Designing a minibinder against a DUF3256 family protein

An aspartate in a loop of the target, a DUF3256 family protein, stands out at this site: its negative charge sits beside a patch of leucine, isoleucine and proline. The starting binder, a helical protein of 89 residues, meets it with a salt bridge and a hydrogen bond. All structures and binding outcomes here are computed, and none is measured.

Target sequence: MRKLIYIITFSILSISMASAQNIIEVINTMPNTIITNLDAAQKDLLISNPDDTTGITISLDRYGELKRLAMTADFIAIKTSDAGSTQIKLLPLINDSKIICVVKTVYDSQKKVSDSQMQFYTTKWMPIPGTDLFPKVTKEWFIKPDVDRNSQDFINAYAAIDMDPVMITLSSSDYNLSAQFMIKGYLSDEEYKKVQPYLIEEPKIFLWDRISYKSTDPK

Starting binder: SDKWLKYAKKFVKDKEDVSKVDFENEEQEQAYKAFIKELKIMIKQADDQLKDMDDDEDKEEFLDFVDKAFLTFFYLMAEFLSGVPIFPQ

A model of the two together, with the target as the first chain:
């Protein structure tokens, strides 16, 4: 086992390649497909005063405004509209090369609904597949393990959940991720009462182990 | 699981001919040659170690580790092979 780890590390070192190591480099090279309508001067404002925790508002002229919600050496969270946010995190691989994780969340604060989409990139902003980095999180992850799946009440409740709204929050202080099932805001109070007994309402926590996100659920 | 070990073997068999790849520059071509060379070394090391194993539980643990090592290597090399299709699909 240890031989393959050493081979990987040795090969990377022998190729002698550069990789972005901080969020400032990541934002400076970010394409418009990630956050639209952001020019070089606006990017400079977005990454300015990194110790300022009060939030920086960036005007996009007639396209609205952005608000920086948080920034660290490897993380930034941005309110991109009244109904949208973007989180960007650098994740270390085994050899301390980084990959970029982007989480875009659409939400409505009054209805208390949200849903997140996750995408991974190289530090040169080339898309890479995420299917082996983070599992597809569906309603099944939030069903209690000891429910009677044969009961008609469960069958009806399960069928009433016809979507997988999951809010993903990236940690600013470590490499963890939380996934919360957001179905409550999508159902009427009466509908939610019928499904609530079967749901795990707590977020699922995932740990980054320099290879992929691993669930903390007992196995 | 041996998904990525199997994919690496297929990749080397099908894609080792660098004359069929459109490289953007010489650095990308050299990274690709190094990638193929290292895949061959990793495949041989994995196959050689499997031959020496008798216990099915040890084989399963080893294959899981090998699969993660290949996955990690593909992701590391993606940085240097920007724009060259190295992933499934």
């Amino acid at each position: 086992m240890r031989k393959l780890i050493y081979i990987i590390t040795f090969s990377i070192l022998s190729i002698s390649m550069a990789s972005a190591q901080n969020i400032i480099e990541v934002i400076n090279t970010m394409p418009n497909t990630i956050i639209t309508n952001l020019d070089a001067a606006q990017k400079d404002l977005l990454i300015s005063n990194p110790d300022d925790t009060t939030g920086i508002t960036i005007s996009l002229d007639r396209y609205g405004e952005l608000k920086r919600l948080a920034m660290t050496a490897d993380f930034i969270a941005i309110k991109t509209s009244d109904a949208g946010s973007t989180q960007i995190k650098l994740l270390p691989l085994i050899n301390d090369s980084k990959i970029i994780c982007v989480v875009k969340t659409v939400y409505d604060s009054q209805k208390k609904v949200s849903d997140s989409q996750m995408q991974f990139y190289t530090t040169k902003w080339m898309p890479i597949p995420g299917t082996d980095l983070f599992p597809k999180v569906t309603k099944e992850w939030f069903i209690k393990p000891d429910v009677d799946r044969n009961s008609q009440d469960f069958i009806n409740a399960y069928a009433a959940i016809d979507m997988d709204p999951v809010m993903i929050t990236l940690s600013s202080s470590d490499y963890n991720l939380s996934a919360q099932f957001m179905i409550k805001g999508y159902l009427s109070d009466e509908e939610y009462k019928k499904v609530q007994p079967y749901l795990i309402e707590e977020p699922k926590i995932f740990l980054w182990d320099r290879i992929s996100y691993k669930s903390t659920d007992p196995k | 699981s041996d998904k990525w070990l199997k994919y690496a073997k297929k990749f080397v068999k099908d894609k080792e001919d660098v004359s069929k790849v459109d490289f953007e520059n010489e650095e990308q071509e050299q990274a690709y040659k190094a990638f193929i060379k290292e895949l061959k070394i990793m495949i041989k090391q994995a196959d050689d170690q499997l031959k020496d194993m008798d216990d099915d539980e040890d084989k399963e643990e080893f294959l899981d580790f090998v699969d993660k090592a290949f996955l990690t290597f593909f992701y590391l090399m993606a940085e240097f092979l920007s724009g060259v299709p190295i992933f499934p699909q």

Each mutant is made from the baseline, the best design so far, and compared with it.

Mutant 1. Leu76, in the binder's third helix, rests against target Leu93 and Asn95. Would glutamate in place of Leu76 change how the binder holds the target? Prediction: yes, it binds far more weakly, and the baseline stands. The mutant has no reliable pose, probably because a carboxylate is costly to bury beside a leucine.

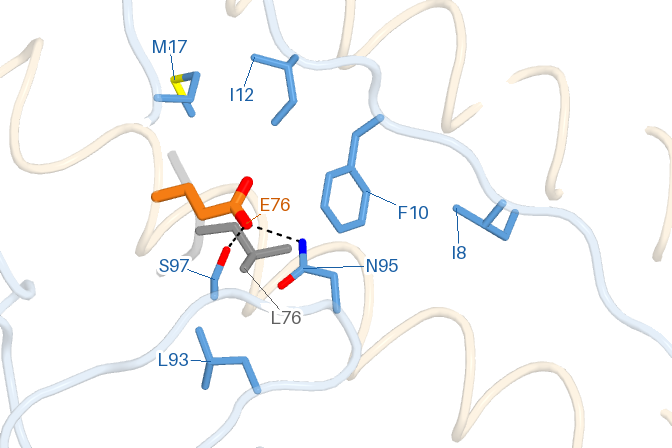
Glutamate (orange) in place of Leu76 (gray), with target residues in blue, including Leu93, Asn95 and Ser97. Throughout, dashed lines are the polar contacts of just the one model drawn; some don't hold up in repeat predictions, and the text doesn't count them.

Mutant 2. On the same helix, Phe73 only grazes target Ile12. Is isoleucine in place of Phe73 better, worse or the same for binding? Prediction: worse, so phenylalanine stays. The binder's placement becomes uncertain. So light a contact hardly explains the loss, though the ring may support the binder's own packing.

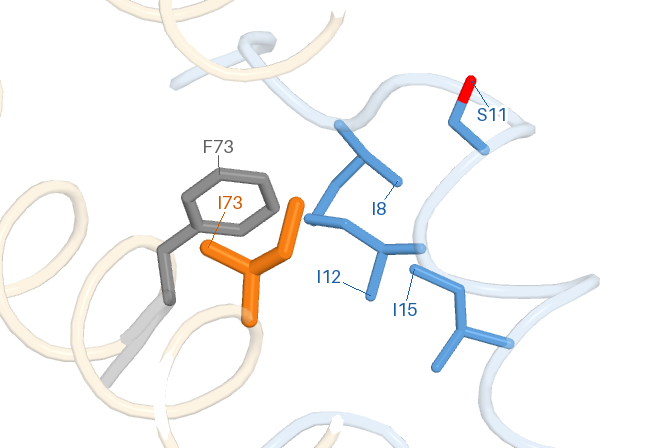
Isoleucine in place of Phe73, with target Ile8, Ser11, Ile12 and Ile15.

Mutant 3. Glu38, in the binder's second helix, lies against target Ser11 and hydrogen-bonds to it. What is the effect of phenylalanine in place of Glu38? Prediction: unfavourable; binding suffers and the mutation is dropped. No dependable complex emerges, plausibly because a phenyl ring cannot accept the serine's hydrogen bond as a carboxylate does.

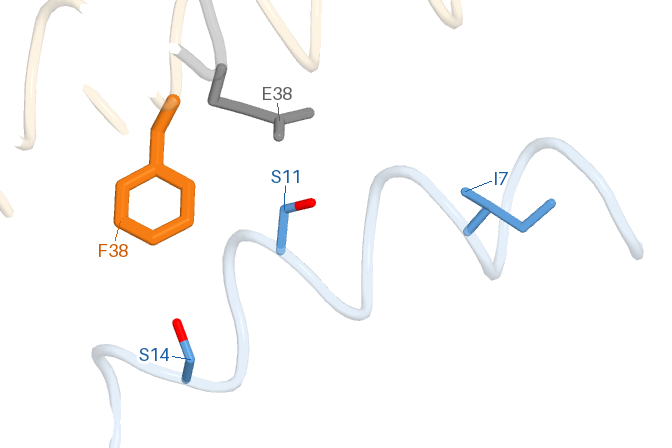
Phenylalanine in place of Glu38, with target Ile7, Ser11 and Ser14.

Mutant 4. Does lysine in place of Glu38, reversing the charge next to target Ser11, do anything to binding? Prediction: yes, it weakens it, and glutamate remains. The pose is again unsettled. Lysine is polar but, like phenylalanine, offers no acceptor, which suggests that this position needs one.

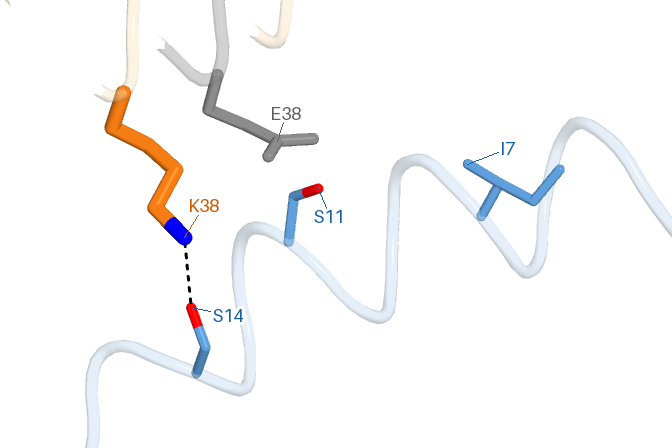
Lysine in place of Glu38, with target Ile7, Ser11 and Ser14.

Mutant 5. Trp4, in the binder's first helix, leans on the target's aspartate, Asp132, and hydrogen-bonds to it. Tyrosine in place of Trp4: keep or toss? Prediction: toss; binding worsens. The mutant cannot be placed with confidence. Tyrosine can also donate a hydrogen bond, so the indole's size or geometry may be what matters.

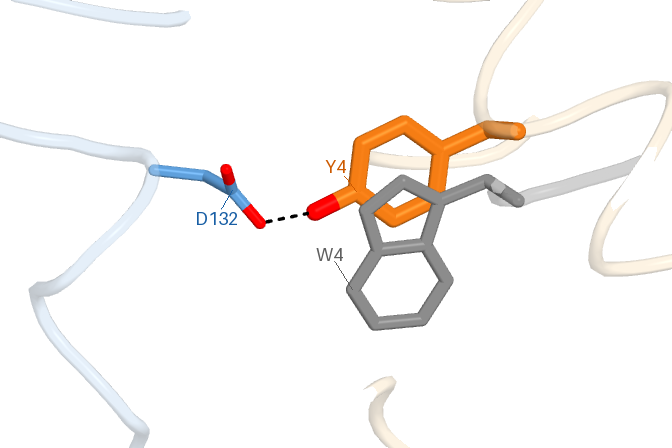
Tyrosine in place of Trp4, with target Asp132.

Mutant 6. Met42, in the binder's second helix, brushes target Ile8. Would leucine in place of Met42 make any difference? Prediction: yes, binding is weaker, and methionine is retained. No clear pose is found. The faint original contact explains little, although a branched side chain may fit less easily than flexible methionine.

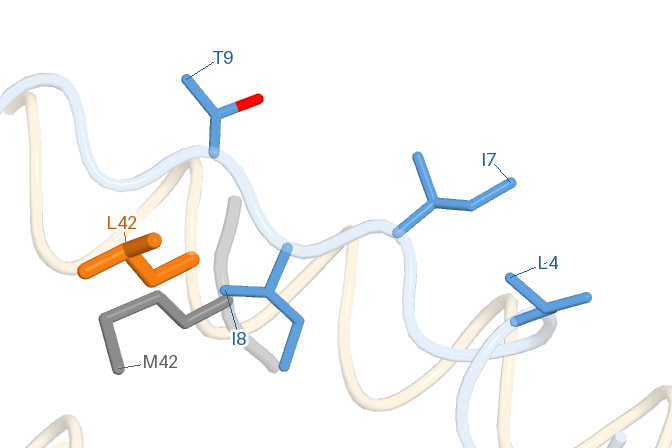
Leucine in place of Met42, with target Leu4, Ile7, Ile8 and Thr9.

Mutant 7. Ala78, in the binder's third helix, makes glancing contact with target Thr122 and Ile128. Is serine in place of Ala78 better than the baseline, worse or the same? Prediction: far worse, so it is set aside. The model gives no trustworthy arrangement. A hydroxyl may be unwelcome near the isoleucine, and serine also favours helices less than alanine does.

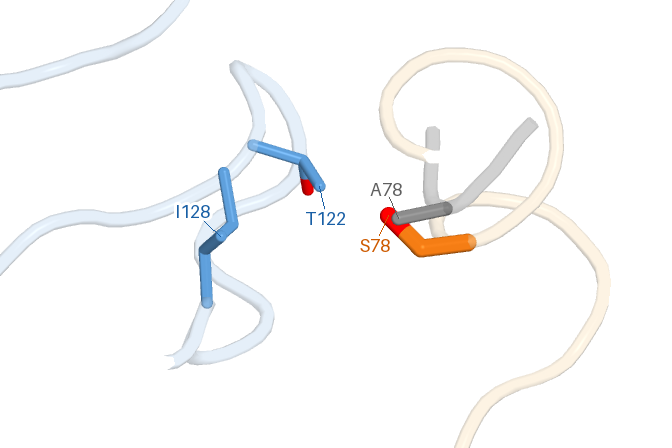
Serine in place of Ala78, with target Thr122 and Ile128.

Mutant 8. Near the end of that helix, Phe80 sits against target Met17. How does valine in place of Phe80 affect binding? Prediction: very favourably; binding improves greatly, and this mutant becomes the baseline. Valine still meets Met17. Binder Ala69 now reaches target Ile8, binder Leu76 adds target Ile94, and binder Ser82 hydrogen-bonds to target Thr122, while binder Trp4 loses its hydrogen bond to Asp132. The smaller side chain may let the helix settle closer to the target.

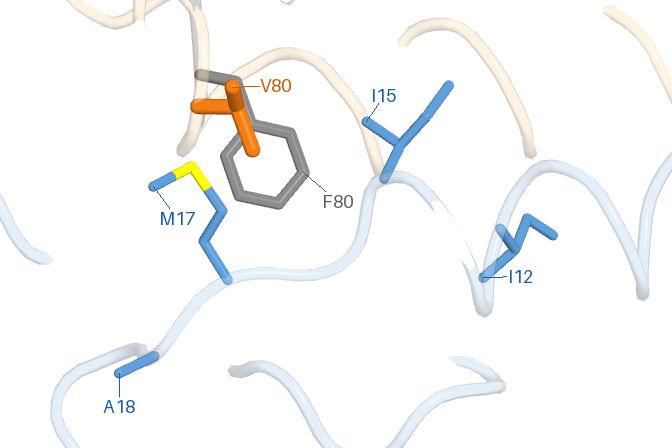
Valine in place of Phe80, with target Ile12, Ile15, Met17 and Ala18.

Mutant 9. In the Val80 baseline, Gln49 of the second helix has no lasting contact with the target. Does methionine in place of Gln49 affect binding at all? Prediction: yes, it weakens it greatly, so glutamine stays. Methionine skims target Tyr6, and binder Trp4 regains its hydrogen bond to target Asp132. These contacts do not explain the loss.

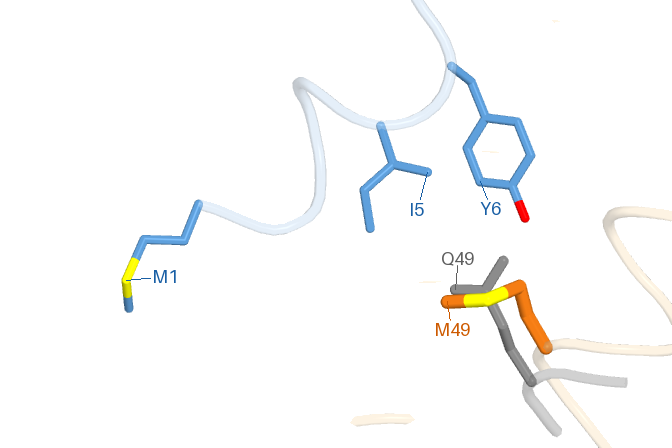
Methionine in place of Gln49, with target Met1, Ile5 and Tyr6.

Mutant 10. Binder Leu76 now nestles among target Ile12, Leu93, Ile94 and Asn95. Alanine in place of Leu76: keep or toss? Prediction: either; binding is about the same, and the baseline keeps leucine. Alanine still touches Ile12, and its backbone hydrogen-bonds to Asn95. Binder Glu79 gains packing against target Thr123, while binder Glu38 loses its packing against target Ser11. Gains and losses may balance, and leucine's bulk appears dispensable.

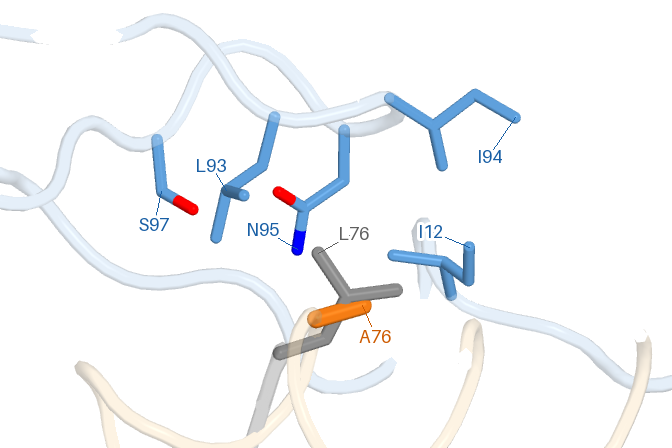
Alanine in place of Leu76, with target Ile12, Leu93, Ile94 and Asn95.

Mutant 11. Phe87, in the binder's tail loop, lies across target Ile128 and Pro129. Would tyrosine in place of Phe87 leave binding any different? Prediction: yes, far weaker, and the mutation is discarded. No convincing pose remains. The only addition is a hydroxyl, which may crowd this nonpolar patch or be buried without a partner.

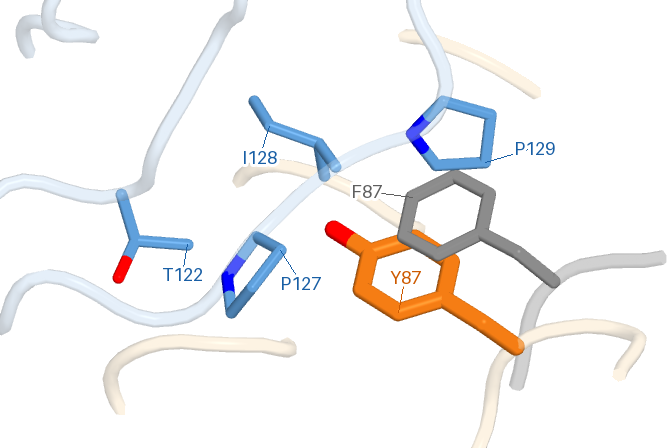
Tyrosine in place of Phe87, with target Thr122, Pro127, Ile128 and Pro129.

Mutant 12. Glu61, early in the binder's third helix, makes no consistent target contact in this baseline. Is leucine in place of Glu61 better, worse or the same? Prediction: far worse, leaving the baseline as it is. The binder's position becomes doubtful. The baseline's contacts offer no reason, though losing a charge could affect the binder itself.

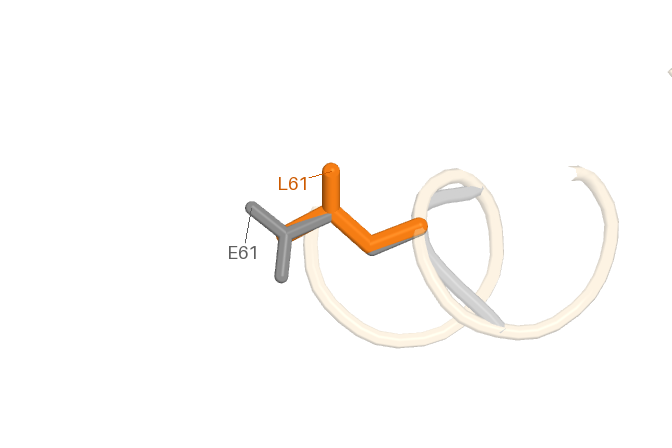
Leucine in place of Glu61, laid onto the earlier design's pose, with no target residue near enough to draw.

Mutant 13. Thr72, midway along that helix, presses on target Ile94. What effect does tyrosine in place of Thr72 have? Prediction: a very unfavourable one; binding suffers greatly, and threonine stays. Tyrosine hydrogen-bonds to the backbones of target Ile94 and Arg210 and lies against Ile94 and Ile211. Binder Ala34 and Glu79 gain packing too. However, binder Lys3 and Trp4 lose hold of target Asp132, and binder Ala69 leaves target Ile8. The large ring seems to win local contacts by shifting the binder away from others.

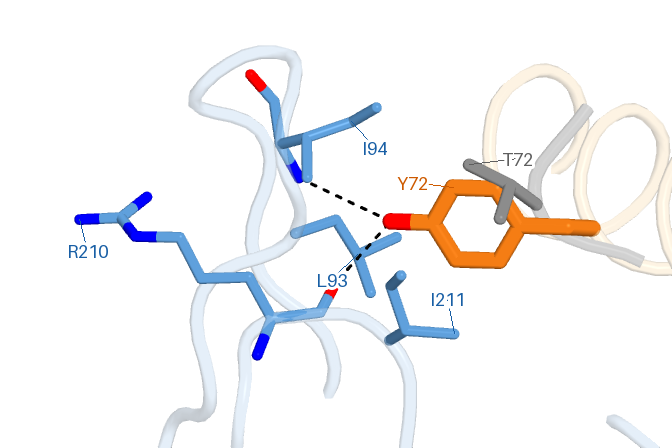
Tyrosine in place of Thr72, with target Leu93, Ile94, Arg210 and Ile211.

Mutant 14. Binder Phe65, also in the third helix, has no steady partner on the target at this stage. Does glycine in place of Phe65 do anything to binding? Prediction: yes, it weakens it sharply, and the ring is kept. Glycine finds no partner either, and binder Glu38, Ala69 and Leu76 lose packing against target Ser11, Ile8 and Ile12, respectively. Glycine probably loosens the helix and removes support for neighbouring side chains.

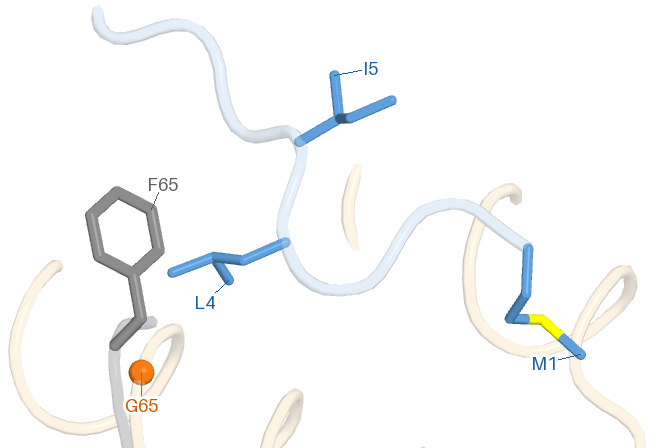
Glycine in place of Phe65, with target Met1, Leu4 and Ile5.

Mutant 15. Lys68, in the binder's third helix, runs alongside target Ile211. Arginine in place of Lys68: keep or toss? Prediction: keep; binding improves, and the baseline now carries Arg68 and Val80. Arginine retains Ile211, forms a salt bridge with target Asp209 and hydrogen-bonds to target Ser212. Binder Leu71 and Glu79 gain packing against target Ile211 and Thr123, respectively, while binder Leu76 leaves target Ile12. The broad guanidinium group's new bonds seem to outweigh the like charge of nearby target Lys214.

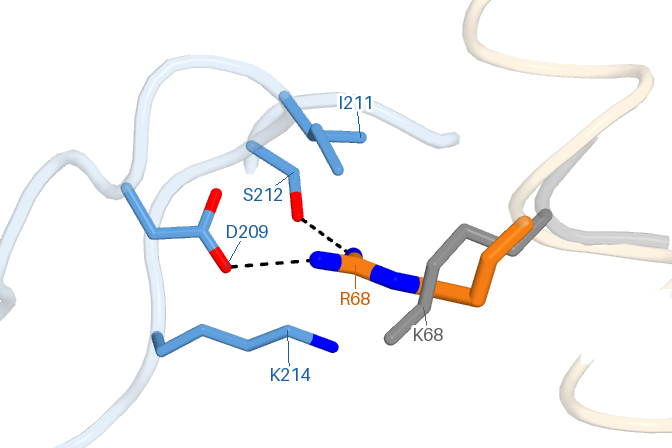
Arginine in place of Lys68, with target Asp209, Ile211, Ser212 and Lys214.

Mutant 16. In this baseline, binder Leu76 contacts target Phe10, Leu93, Ile94 and Asn95. Would glutamate in place of Leu76 alter binding in this setting? Prediction: yes, it is far weaker, and leucine stays. Once more there is no reliable pose. Since alanine is tolerated in mutant 10, the likely problem is a charge in largely nonpolar surroundings.

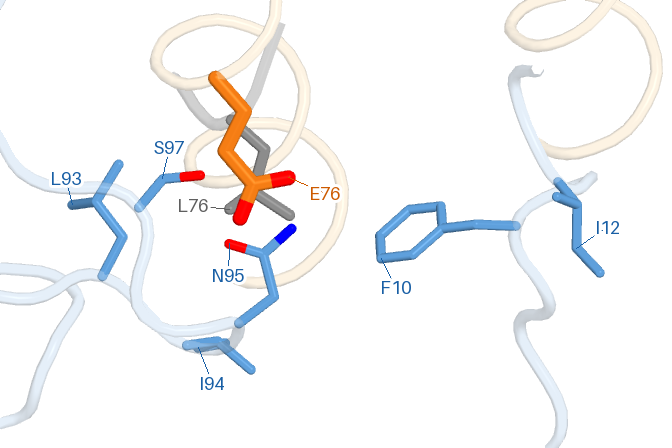
Glutamate in place of Leu76, with target Phe10, Leu93, Ile94 and Asn95.

The best design overall is mutant 15, with valine in place of Phe80 and arginine in place of Lys68. It is predicted to bind far better than the start, and its interface is modelled with confidence.

Final binder: SDKWLKYAKKFVKDKEDVSKVDFENEEQEQAYKAFIKELKIMIKQADDQLKDMDDDEDKEEFLDFVDRAFLTFFYLMAEVLSGVPIFPQ

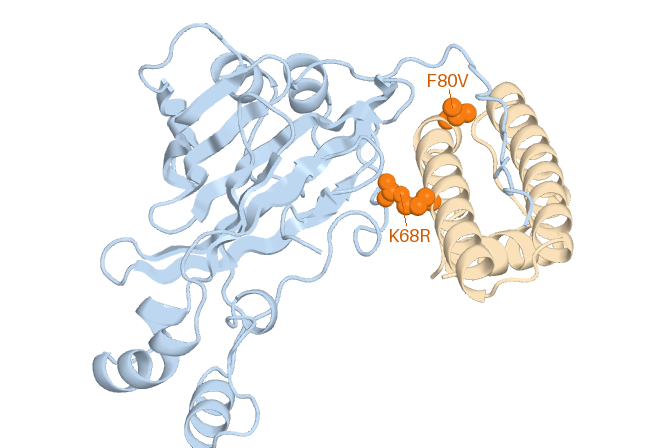
The whole final complex, with the target pale blue, the binder pale orange, and the changed side chains, Arg68 and Val80, as orange spheres.

What does this target want from a binder? The predictions favour an interface built around the binder's third helix. Arg68 pairs with target Asp209, Thr72 and Leu76 cover target Ile94, and Glu79 hydrogen-bonds to target Thr123. Binder Tyr75 and Phe87 lay their rings on target Ile128 and Pro129, while binder Lys3 and Trp4 meet Asp132. Position 76 accepts leucine or alanine, position 80 does much better with compact valine than with phenylalanine, and position 38 prefers glutamate beside target Ser11.

In the final model, binder Met42, Gln49, Glu61, Phe65 and Phe73 also help hold the target's stretch from Tyr6 to Phe10. They look marginal in earlier models, yet each replacement tried lowers predicted binding, so a faint contact does not make a position free to change. The predictions also argue against negative charge at 76, a bulky ring at 72, tyrosine at 4, and added hydroxyls at 78 or 87.